Interviewer: The target is a RelE/ParE family toxin from a type II toxin-antitoxin system in Rhodospirillales, with this sequence: MRITFSPAAQTDLEEIGDAIASDNPSRAISFIQEIRQHCDAIVTAPRAAPERNDLAPGLRMLVHGNYLIFYRILDREIRIERVLHGARNILALLG

The starting binder is a nanobody, numbered sequentially rather than by an antibody scheme: DVQLQESGGGSVQAGGSLTLSCTASGLTFSFNIMGWYRQAPGKERELIATILGTDIPSYKDSVQGRFIITRDNTGDNTKSTVTLQMNRLKPEDTAVYYCNTRDLLTGVQTWGQGTRVTVSS

Predicted complex (target, then binder):
């Protein structure tokens, strides 16, 4: 079973990294690696994060600091669907 | 197709309260976020509150603590009612309020027709 990133999740990571890099390029790199490592660890316990079927069927939500990581367990992969900053970033990104 | 219908707008004196409602239908197993925008005369439309699922709300600073967004889903999540409870209203809250939904996987948005809120001093 492998970890994949949806196109939207890849864009999310790029935007998160770009926002941090404006002040701290080294931290942007390390933070994106932290998120990727957290996602990679899902393979060891794919069902540990709570289901959020109220958001979408089969969707799970994992917390990483101020970020919410949304993923699904598929037949041969774990797909990361979105990576969103909590309440503040969601409002800013959509507004 | 997703359909949104707002209601609850009207006129109220400063310090008063209003409750806006938005009924959404046609939400077929989508990963969506719903919210309220408003547009005051001569101003750009602004996002003021969102809710992800039924339990993750977010608010613009200008309404934080005065407005409460809630959401109830019915059926198999194909229908939703989103409510905006507006308290301690001020004349600067005068605007047309729009309900919105965005599919977080596809980016597709749907807008309501708007409901007018007028707050008299």
């Amino acid at each position: 079973m492998r970890i994949t990133f949806s196109p939207a999740a890849q864009t999310d990571l790029e935007e998160i990294g770009d926002a941090i890099a404006s002040d701290n390029p080294s931290r942007a790199i390390s933070f994106i690696q932290e998120i990727r490592q957290h996602c990679d660890a899902i393979v060891t316990a794919p069902r540990a994060a709570p289901e959020r079927n109220d958001l979408a069927p089969g969707l799970r939500m994992l917390v990483h600091g101020n970020y919410l990581i949304f993923y699904r367990i598929l037949d041969r992969e774990i797909r990361i669907e979105r990576v969103l900053h909590g309440a503040r970033n969601i409002l800013a990104l959509l507004g | 197709d997703v359909q949104l219908q707002e209601s609850g707008g009207g006129s109220v004196q400063a310090g008063g309260s209003l409750t806006l409602s938005c009924t959404a239908s046609g939400l077929t197993f989508s990963f969506n976020i719903m919210g309220w925008y408003r547009q005051a005369p001569g101003k750009e439309r602004e996002l003021i509150a969102t809710i992800l699922g039924t339990d993750i709300p977010s608010y613009k600073d200008s309404v934080q603590g005065r407005f409460i967004i809630t959401r109830d889903n019915t059926g198999d999540n194909t229908k939703s009612t989103v409510t905006l409870q507006m308290n301690r209203l001020k004349p600067e809250d005068t605007a047309v309020y729009y309900c919105n939904t965005r599919d977080l996987l596809t980016g597709v948005q749907t807008w309501g027709q708007g409901t007018r809120v007028t707050v008299s001093s």

Where is the site?

Designer: It spans the target's loop around Leu55, the strands bearing Phe70 and Arg82, and the helix containing Ile90 and Leu94. Every structure and binding outcome here is computed, and none is measured.

Interviewer: What does Phe31Trp do to binding?

Designer: It weakens predicted binding. Phe31, in CDR1, nestles against the target's Leu55, Leu59, Phe70 and Arg82. With tryptophan, no reliable complex emerges, perhaps because the larger ring doesn't fit.

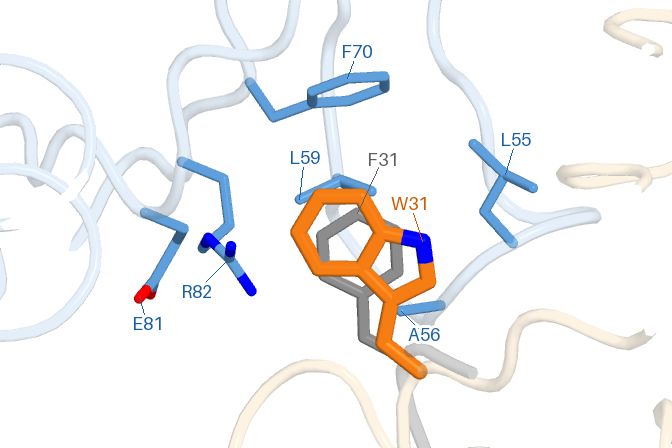
Phe31Trp by target Leu55, Leu59, Phe70 and Arg82, with the old side chain gray, the new orange and target residues blue. Throughout, dashed lines are the polar contacts of just the one model drawn; a bond that most other predictions lack is treated as absent in the text.

Interviewer: Does Phe29Trp + Phe31Met + Ile56Leu bind better or worse than the starting design?

Designer: Worse, by prediction. Originally CDR1's Phe29 rests on target Pro57, Phe31 fills its hydrophobic patch, and CDR2's Ile56 only grazes the target. The variant's placement is uncertain, and no single mutation can be blamed.

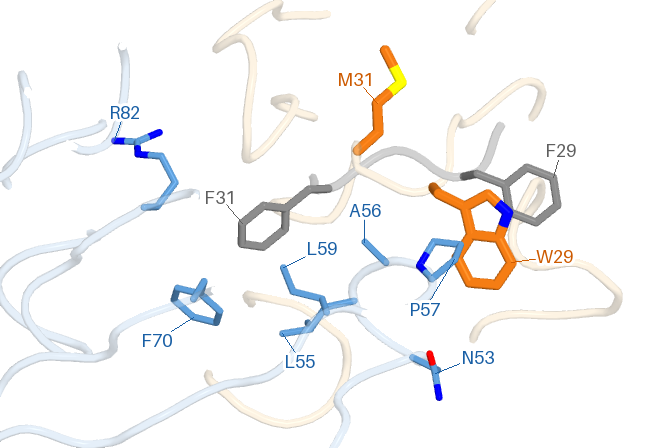
Phe29Trp and Phe31Met laid onto the earlier pose, near target Leu55, Pro57 and Phe70.

Interviewer: Should Phe29Asn + Ile33Pro + Leu105Phe count as a gain of binding?

Designer: No, the predicted loss is large. The mutations replace residues touching target Pro57, Leu94 and Glu81, respectively, and leave no dependable pose. Proline might distort CDR1, but its effect isn't isolated.

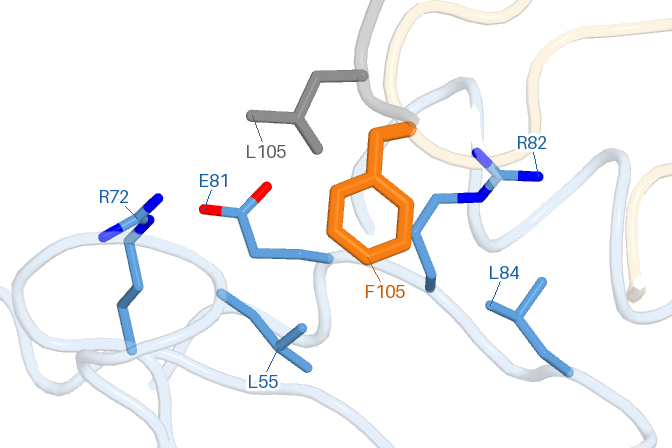
Leu105Phe near target Arg72, Glu81 and Arg82.

Interviewer: If we swap in Phe29His, does the binder hold on differently?

Designer: Yes, it's predicted to hold better. Histidine lies against target Ala56 instead of Pro57, and binder Ser30 now meets target Leu55. Binder Asp55 also stops crowding the like-charged target Asp54, which may ease repulsion. This becomes the current lead.

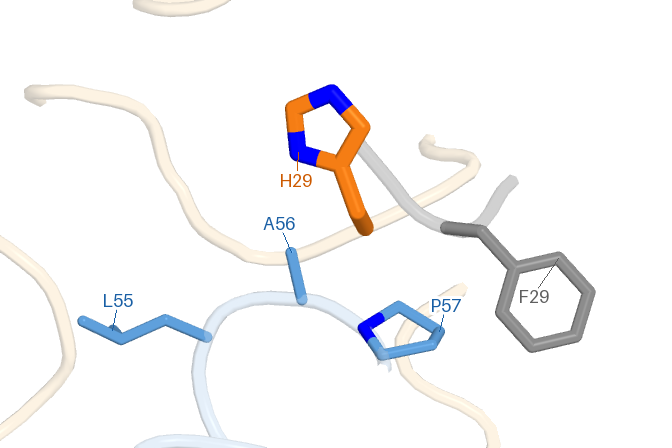
Phe29His beside target Leu55, Ala56 and Pro57.

Interviewer: Does Phe31Gln + Ile56Thr + Ser58Gln gain or lose affinity?

Designer: It loses much of its predicted affinity, with no credible pose. In the lead, CDR2's Ile56 and Ser58 make only glancing contact, whereas Phe31 adds a backbone hydrogen bond with target Leu55 to its packing. Polar glutamine in that oily patch is a plausible cause, though untested alone.

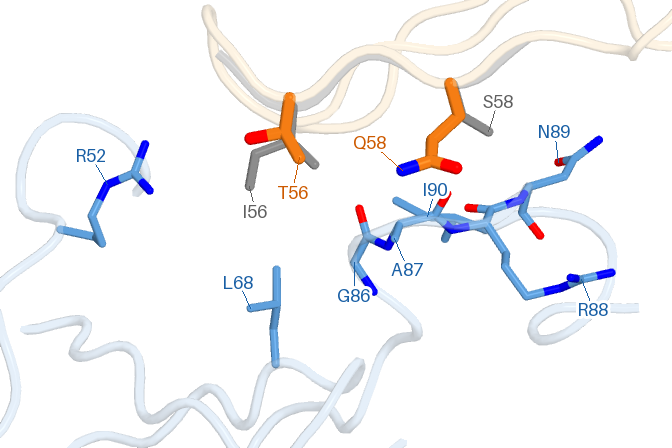
Ile56Thr and Ser58Gln laid onto the earlier pose, near target Leu68, Arg88 and Ile90.

Interviewer: Does Leu52Phe improve complementarity?

Designer: No, modelled binding worsens. Either side chain at this CDR2 position touches target Phe70 and Ile90. Binder Ile33 picks up target Leu93, but binder Asp55 loses its salt bridge to target Arg52. The extra bulk may shift the loop.

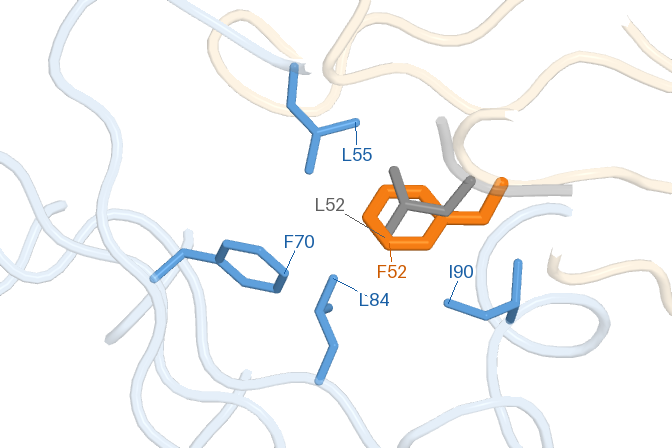
Leu52Phe beside target Phe70 and Ile90.

Interviewer: What does Val108Ala do?

Designer: Nothing notable; predicted binding holds steady. Neither residue at this CDR3 position keeps contact with the target. Binder Leu104 gains packing on target Arg82, without evident benefit, so the lead stands.

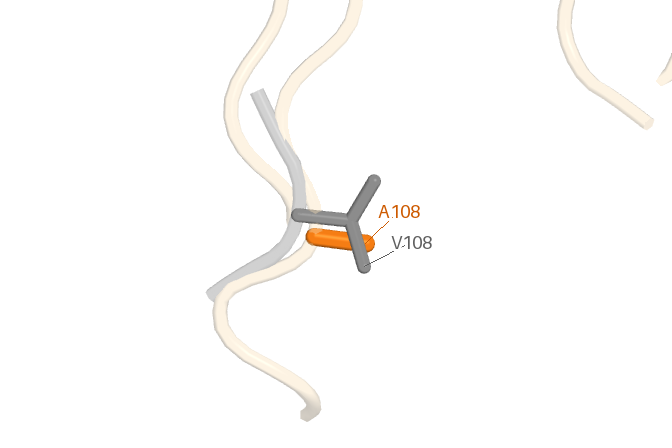
Val108Ala, with no target residue close enough to draw.

Interviewer: Would Thr50Phe bind better or worse than the current lead?

Designer: Worse; computed binding drops. CDR2's Thr50 touches target Leu91, and phenylalanine reaches Ile90 and Leu94 too. But binder Leu52 loses target Ile90, so the ring may simply displace a useful neighbor.

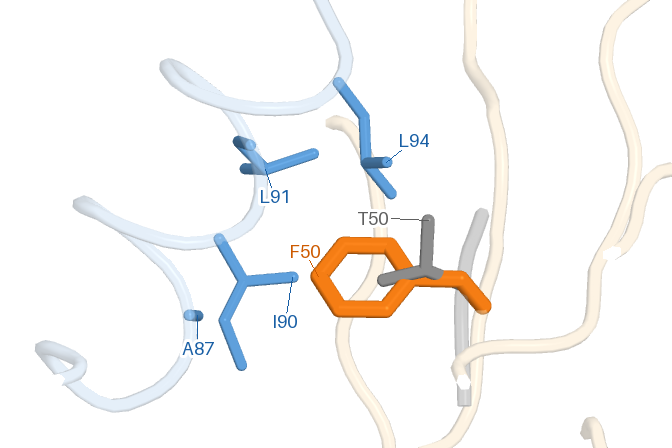
Thr50Phe against target Ile90, Leu91 and Leu94.

Interviewer: Is Ile33Leu a gain-of-binding variant?

Designer: No, it's predicted to be neutral. CDR1's Ile33 contacts target Ile90 and Leu94, while leucine keeps only Ile90, which binder Leu52 lets go. This helix contact seems to tolerate some rearrangement. Ile33 stays.

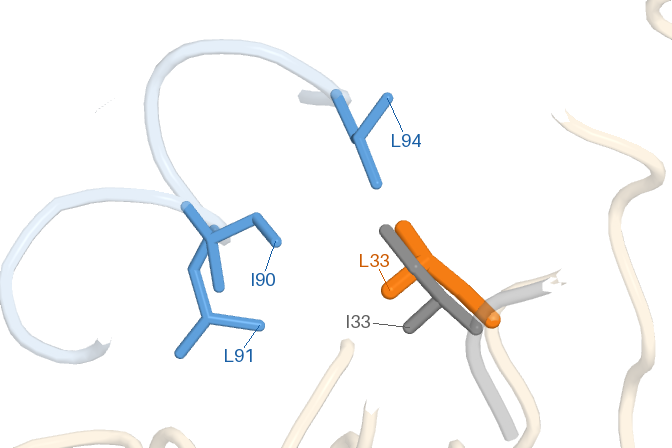
Ile33Leu near target Ile90 and Leu94.

Interviewer: With Ile56Phe + Arg102Tyr + Leu104Phe, does the hold change?

Designer: Yes, the predicted hold is far weaker. In the lead, Ile56 skims the target, CDR3's Arg102 leans on target Leu94, and Leu104's backbone hydrogen-bonds to target Arg82. The added rings may crowd the interface, but the pose is too uncertain to tell.

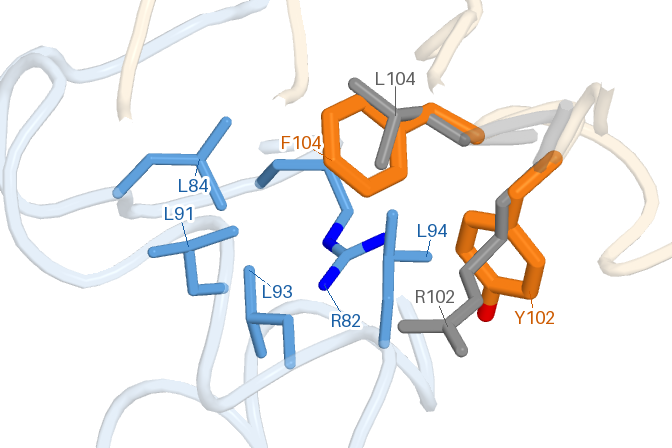
Arg102Tyr and Leu104Phe near target Arg82, Leu84 and Leu94.

Interviewer: Does Leu52Ile + Asp55Gly + Ser58Glu gain or lose affinity?

Designer: Predicted affinity falls sharply, and no trustworthy complex forms. Glycine cannot make Asp55's salt bridge to target Arg52, isoleucine reshapes the side chain touching target Phe70 and Ile90, and glutamate adds charge at the edge. These CDR2 changes can't be separated.

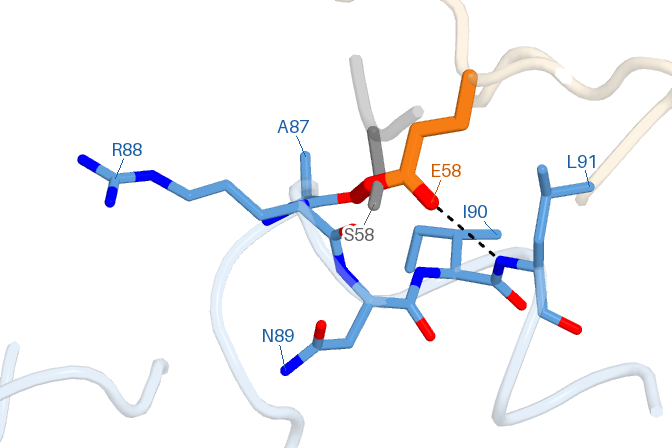
Ser58Glu near target Ala87, Arg88 and Ile90.

Interviewer: Does Ser30Arg improve the fit?

Designer: Yes, predicted binding improves. This CDR1 position keeps its backbone hydrogen bond with target Leu55 but stops packing there, while binder Ile56 settles onto target Leu68. Attraction to nearby target Asp54 is conceivable, though no salt bridge appears. Arg30 joins the lead.

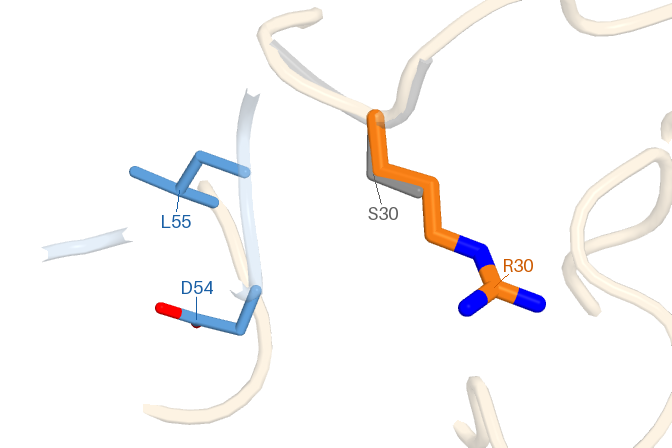
Ser30Arg beside target Asp54 and Leu55.

Interviewer: What does Phe31Val do to binding?

Designer: It greatly weakens predicted binding, leaving no convincing pose. Valine is probably too short to span target Leu55, Leu59, Phe70 and Arg82. With tryptophan also unfavorable, the patch seems to select for shape as well as hydrophobicity.

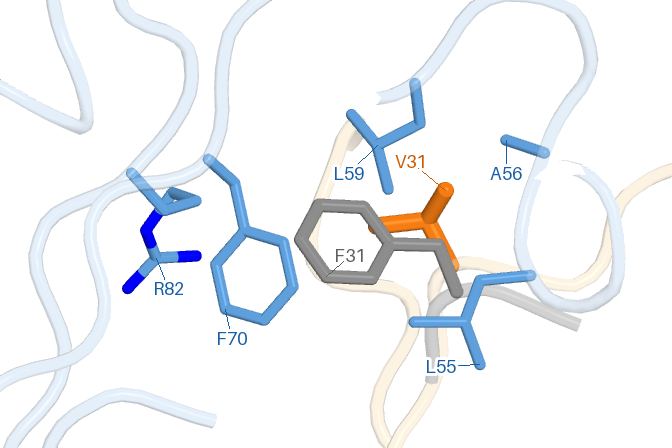
Phe31Val laid onto the earlier pose, by target Leu55, Leu59, Phe70 and Arg82.

Interviewer: Is Ile56Met better or worse than the current lead?

Designer: Neither, it's predicted to be about the same. Isoleucine sits against target Leu68, whereas flexible methionine just brushes it, along with target Arg52 and Leu55. That packing seems dispensable, but Ile56 stays.

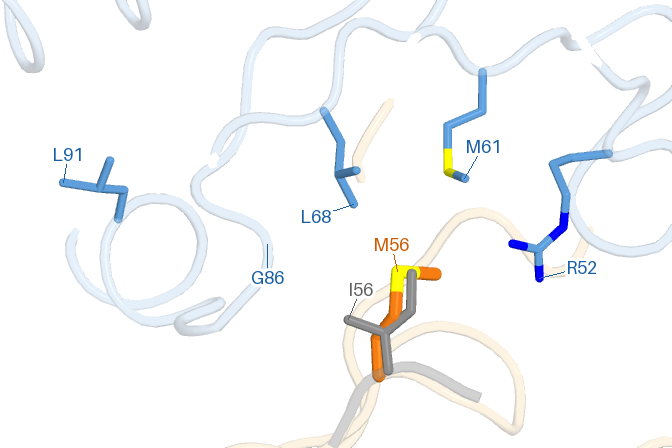
Ile56Met near target Arg52, Met61 and Leu68.

Interviewer: Does Ile33Val + Ile56Val + Tyr59Phe count as a gain?

Designer: No, it's a large predicted loss. Position 33 moves from target Leu91 to Ile90 and Leu94, and position 56 from target Leu68 to Gly86. CDR2's position 59, previously out of contact, grazes target Leu91. These shifts don't explain so large a drop.

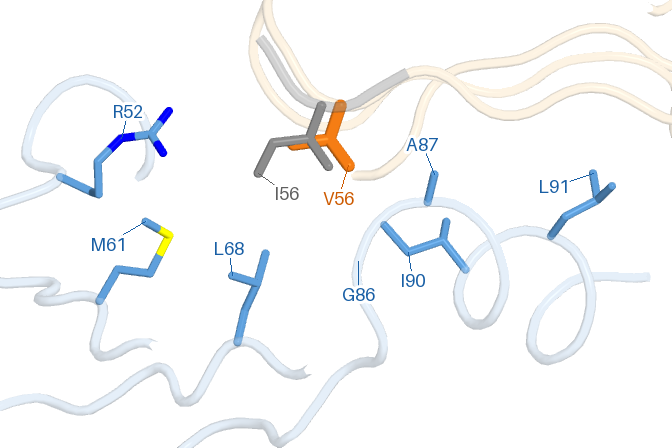
Ile56Val near target Leu68 and Gly86.

Interviewer: If we swap in Gly53Ser, does the binder hold differently?

Designer: Yes, its modelled hold is much poorer. CDR2's Gly53 only just reaches target Leu55, yet serine leaves the complex unresolved. There may be no room for a side chain, or the loop may need glycine's backbone freedom.

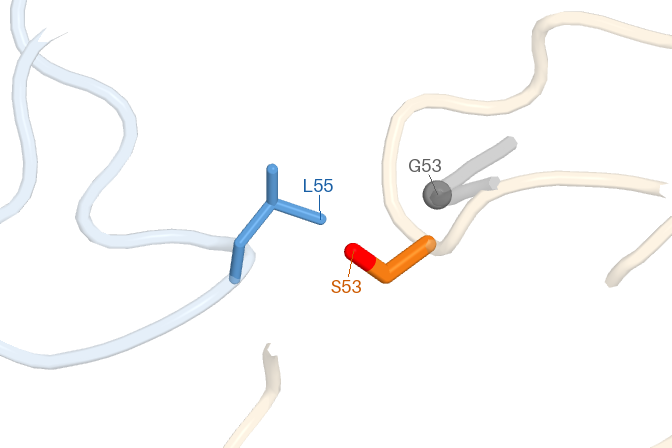
Gly53Ser laid onto the earlier pose, beside target Leu55.

Interviewer: Does Arg30Tyr + Arg102Lys + Leu105Phe gain or lose affinity?

Designer: It gains predicted affinity and becomes the current lead. Tyr30 keeps the backbone bond with target Leu55 and adds packing there. Lys102, like the arginine, only skirts the target's helix. In CDR3, Leu105 touches target Glu81, while Phe105 also covers Ala56, Leu59 and Arg72. Both rings plausibly help, though neither is isolated, and Phe105 also appears in an earlier, much weaker combination.

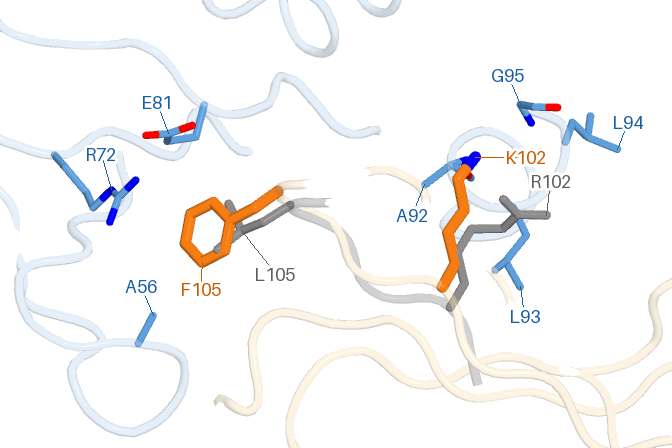
Arg102Lys and Leu105Phe near target Ala56, Arg72, Glu81 and Leu94.

Interviewer: Does reverting with Lys102Arg improve complementarity?

Designer: No, predicted binding is unchanged. Arginine rests more fully on target Leu94, and binder Ser58 meets target Leu91. Lys102 stays, but the preceding gain apparently doesn't depend on it, which points to Tyr30, Phe105 or both.

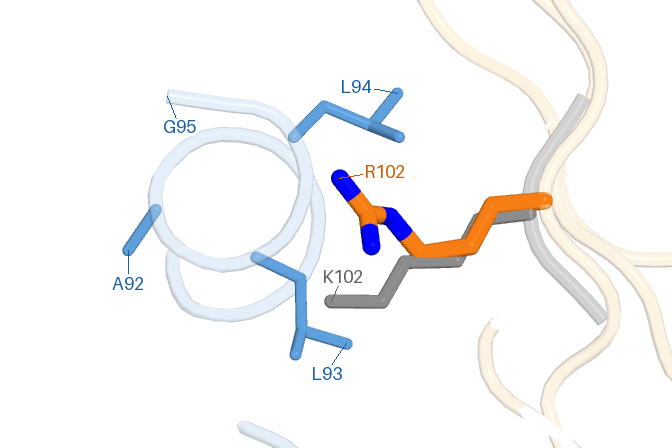
Lys102Arg near target Leu93 and Leu94.

Interviewer: What does His29Gly + Tyr30Ser + Ile33Leu do?

Designer: It weakens predicted binding considerably. Position 29's light contact shifts to target Pro57, and Leu33 gains target Ile90 and Leu94. But binder positions 30 and 31 both lose their backbone bonds with target Leu55, and Phe31 trades target Arg82 for Ala56. CDR1 seems to slip, and new packing, including binder Leu52 on target Leu55, doesn't compensate.

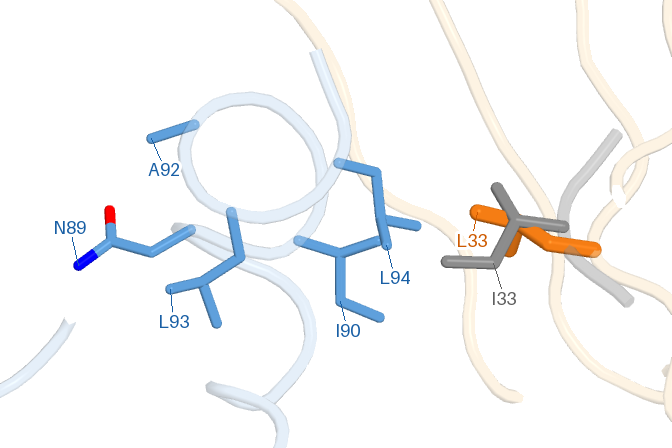
Ile33Leu near target Ile90, Leu93 and Leu94.

Interviewer: Which design is best overall?

Designer: The one carrying Phe29His + Ser30Tyr + Arg102Lys + Leu105Phe. It's predicted to bind far better than the start, with a confidently modelled interface: DVQLQESGGGSVQAGGSLTLSCTASGLTHYFNIMGWYRQAPGKERELIATILGTDIPSYKDSVQGRFIITRDNTGDNTKSTVTLQMNRLKPEDTAVYYCNTKDLFTGVQTWGQGTRVTVSS

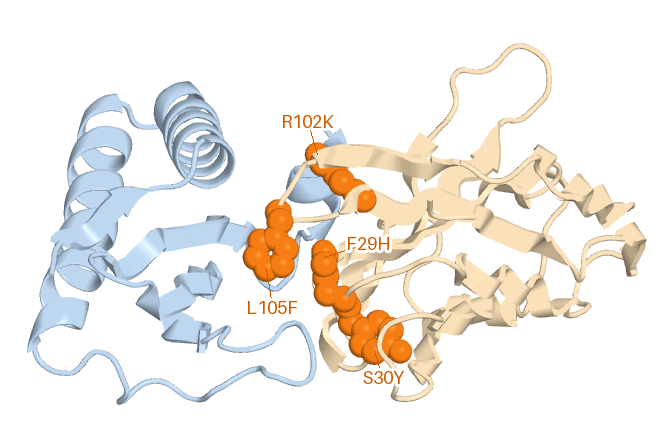
The final complex, target pale blue and binder pale orange, with side chains that differ from the start as orange spheres.

Interviewer: What does this target want from a binder?

Designer: The predictions favor phenylalanine at binder position 31, against target Leu55, Leu59, Phe70 and Arg82, with the backbones of positions 30 and 31 bonded to target Leu55. Around that core, they prefer histidine to phenylalanine at 29, and aromatic rings at 30 and 105 as a pair.

In CDR2, they favor leucine at 52 against target Phe70, glycine at 53, and aspartate at 55 paired with target Arg52. Binder Ser58 and the Leu104 backbone supply hydrogen bonds to target Ala87 and Arg82, while framework Leu47 rests on target Leu93. Positions 33, 56, 102 and 108 tolerate conservative single changes.

They disfavor resizing Phe31, replacing Gly53, adding phenylalanine at 50 or 52, and trading the backbone bonds at target Leu55 for more packing elsewhere.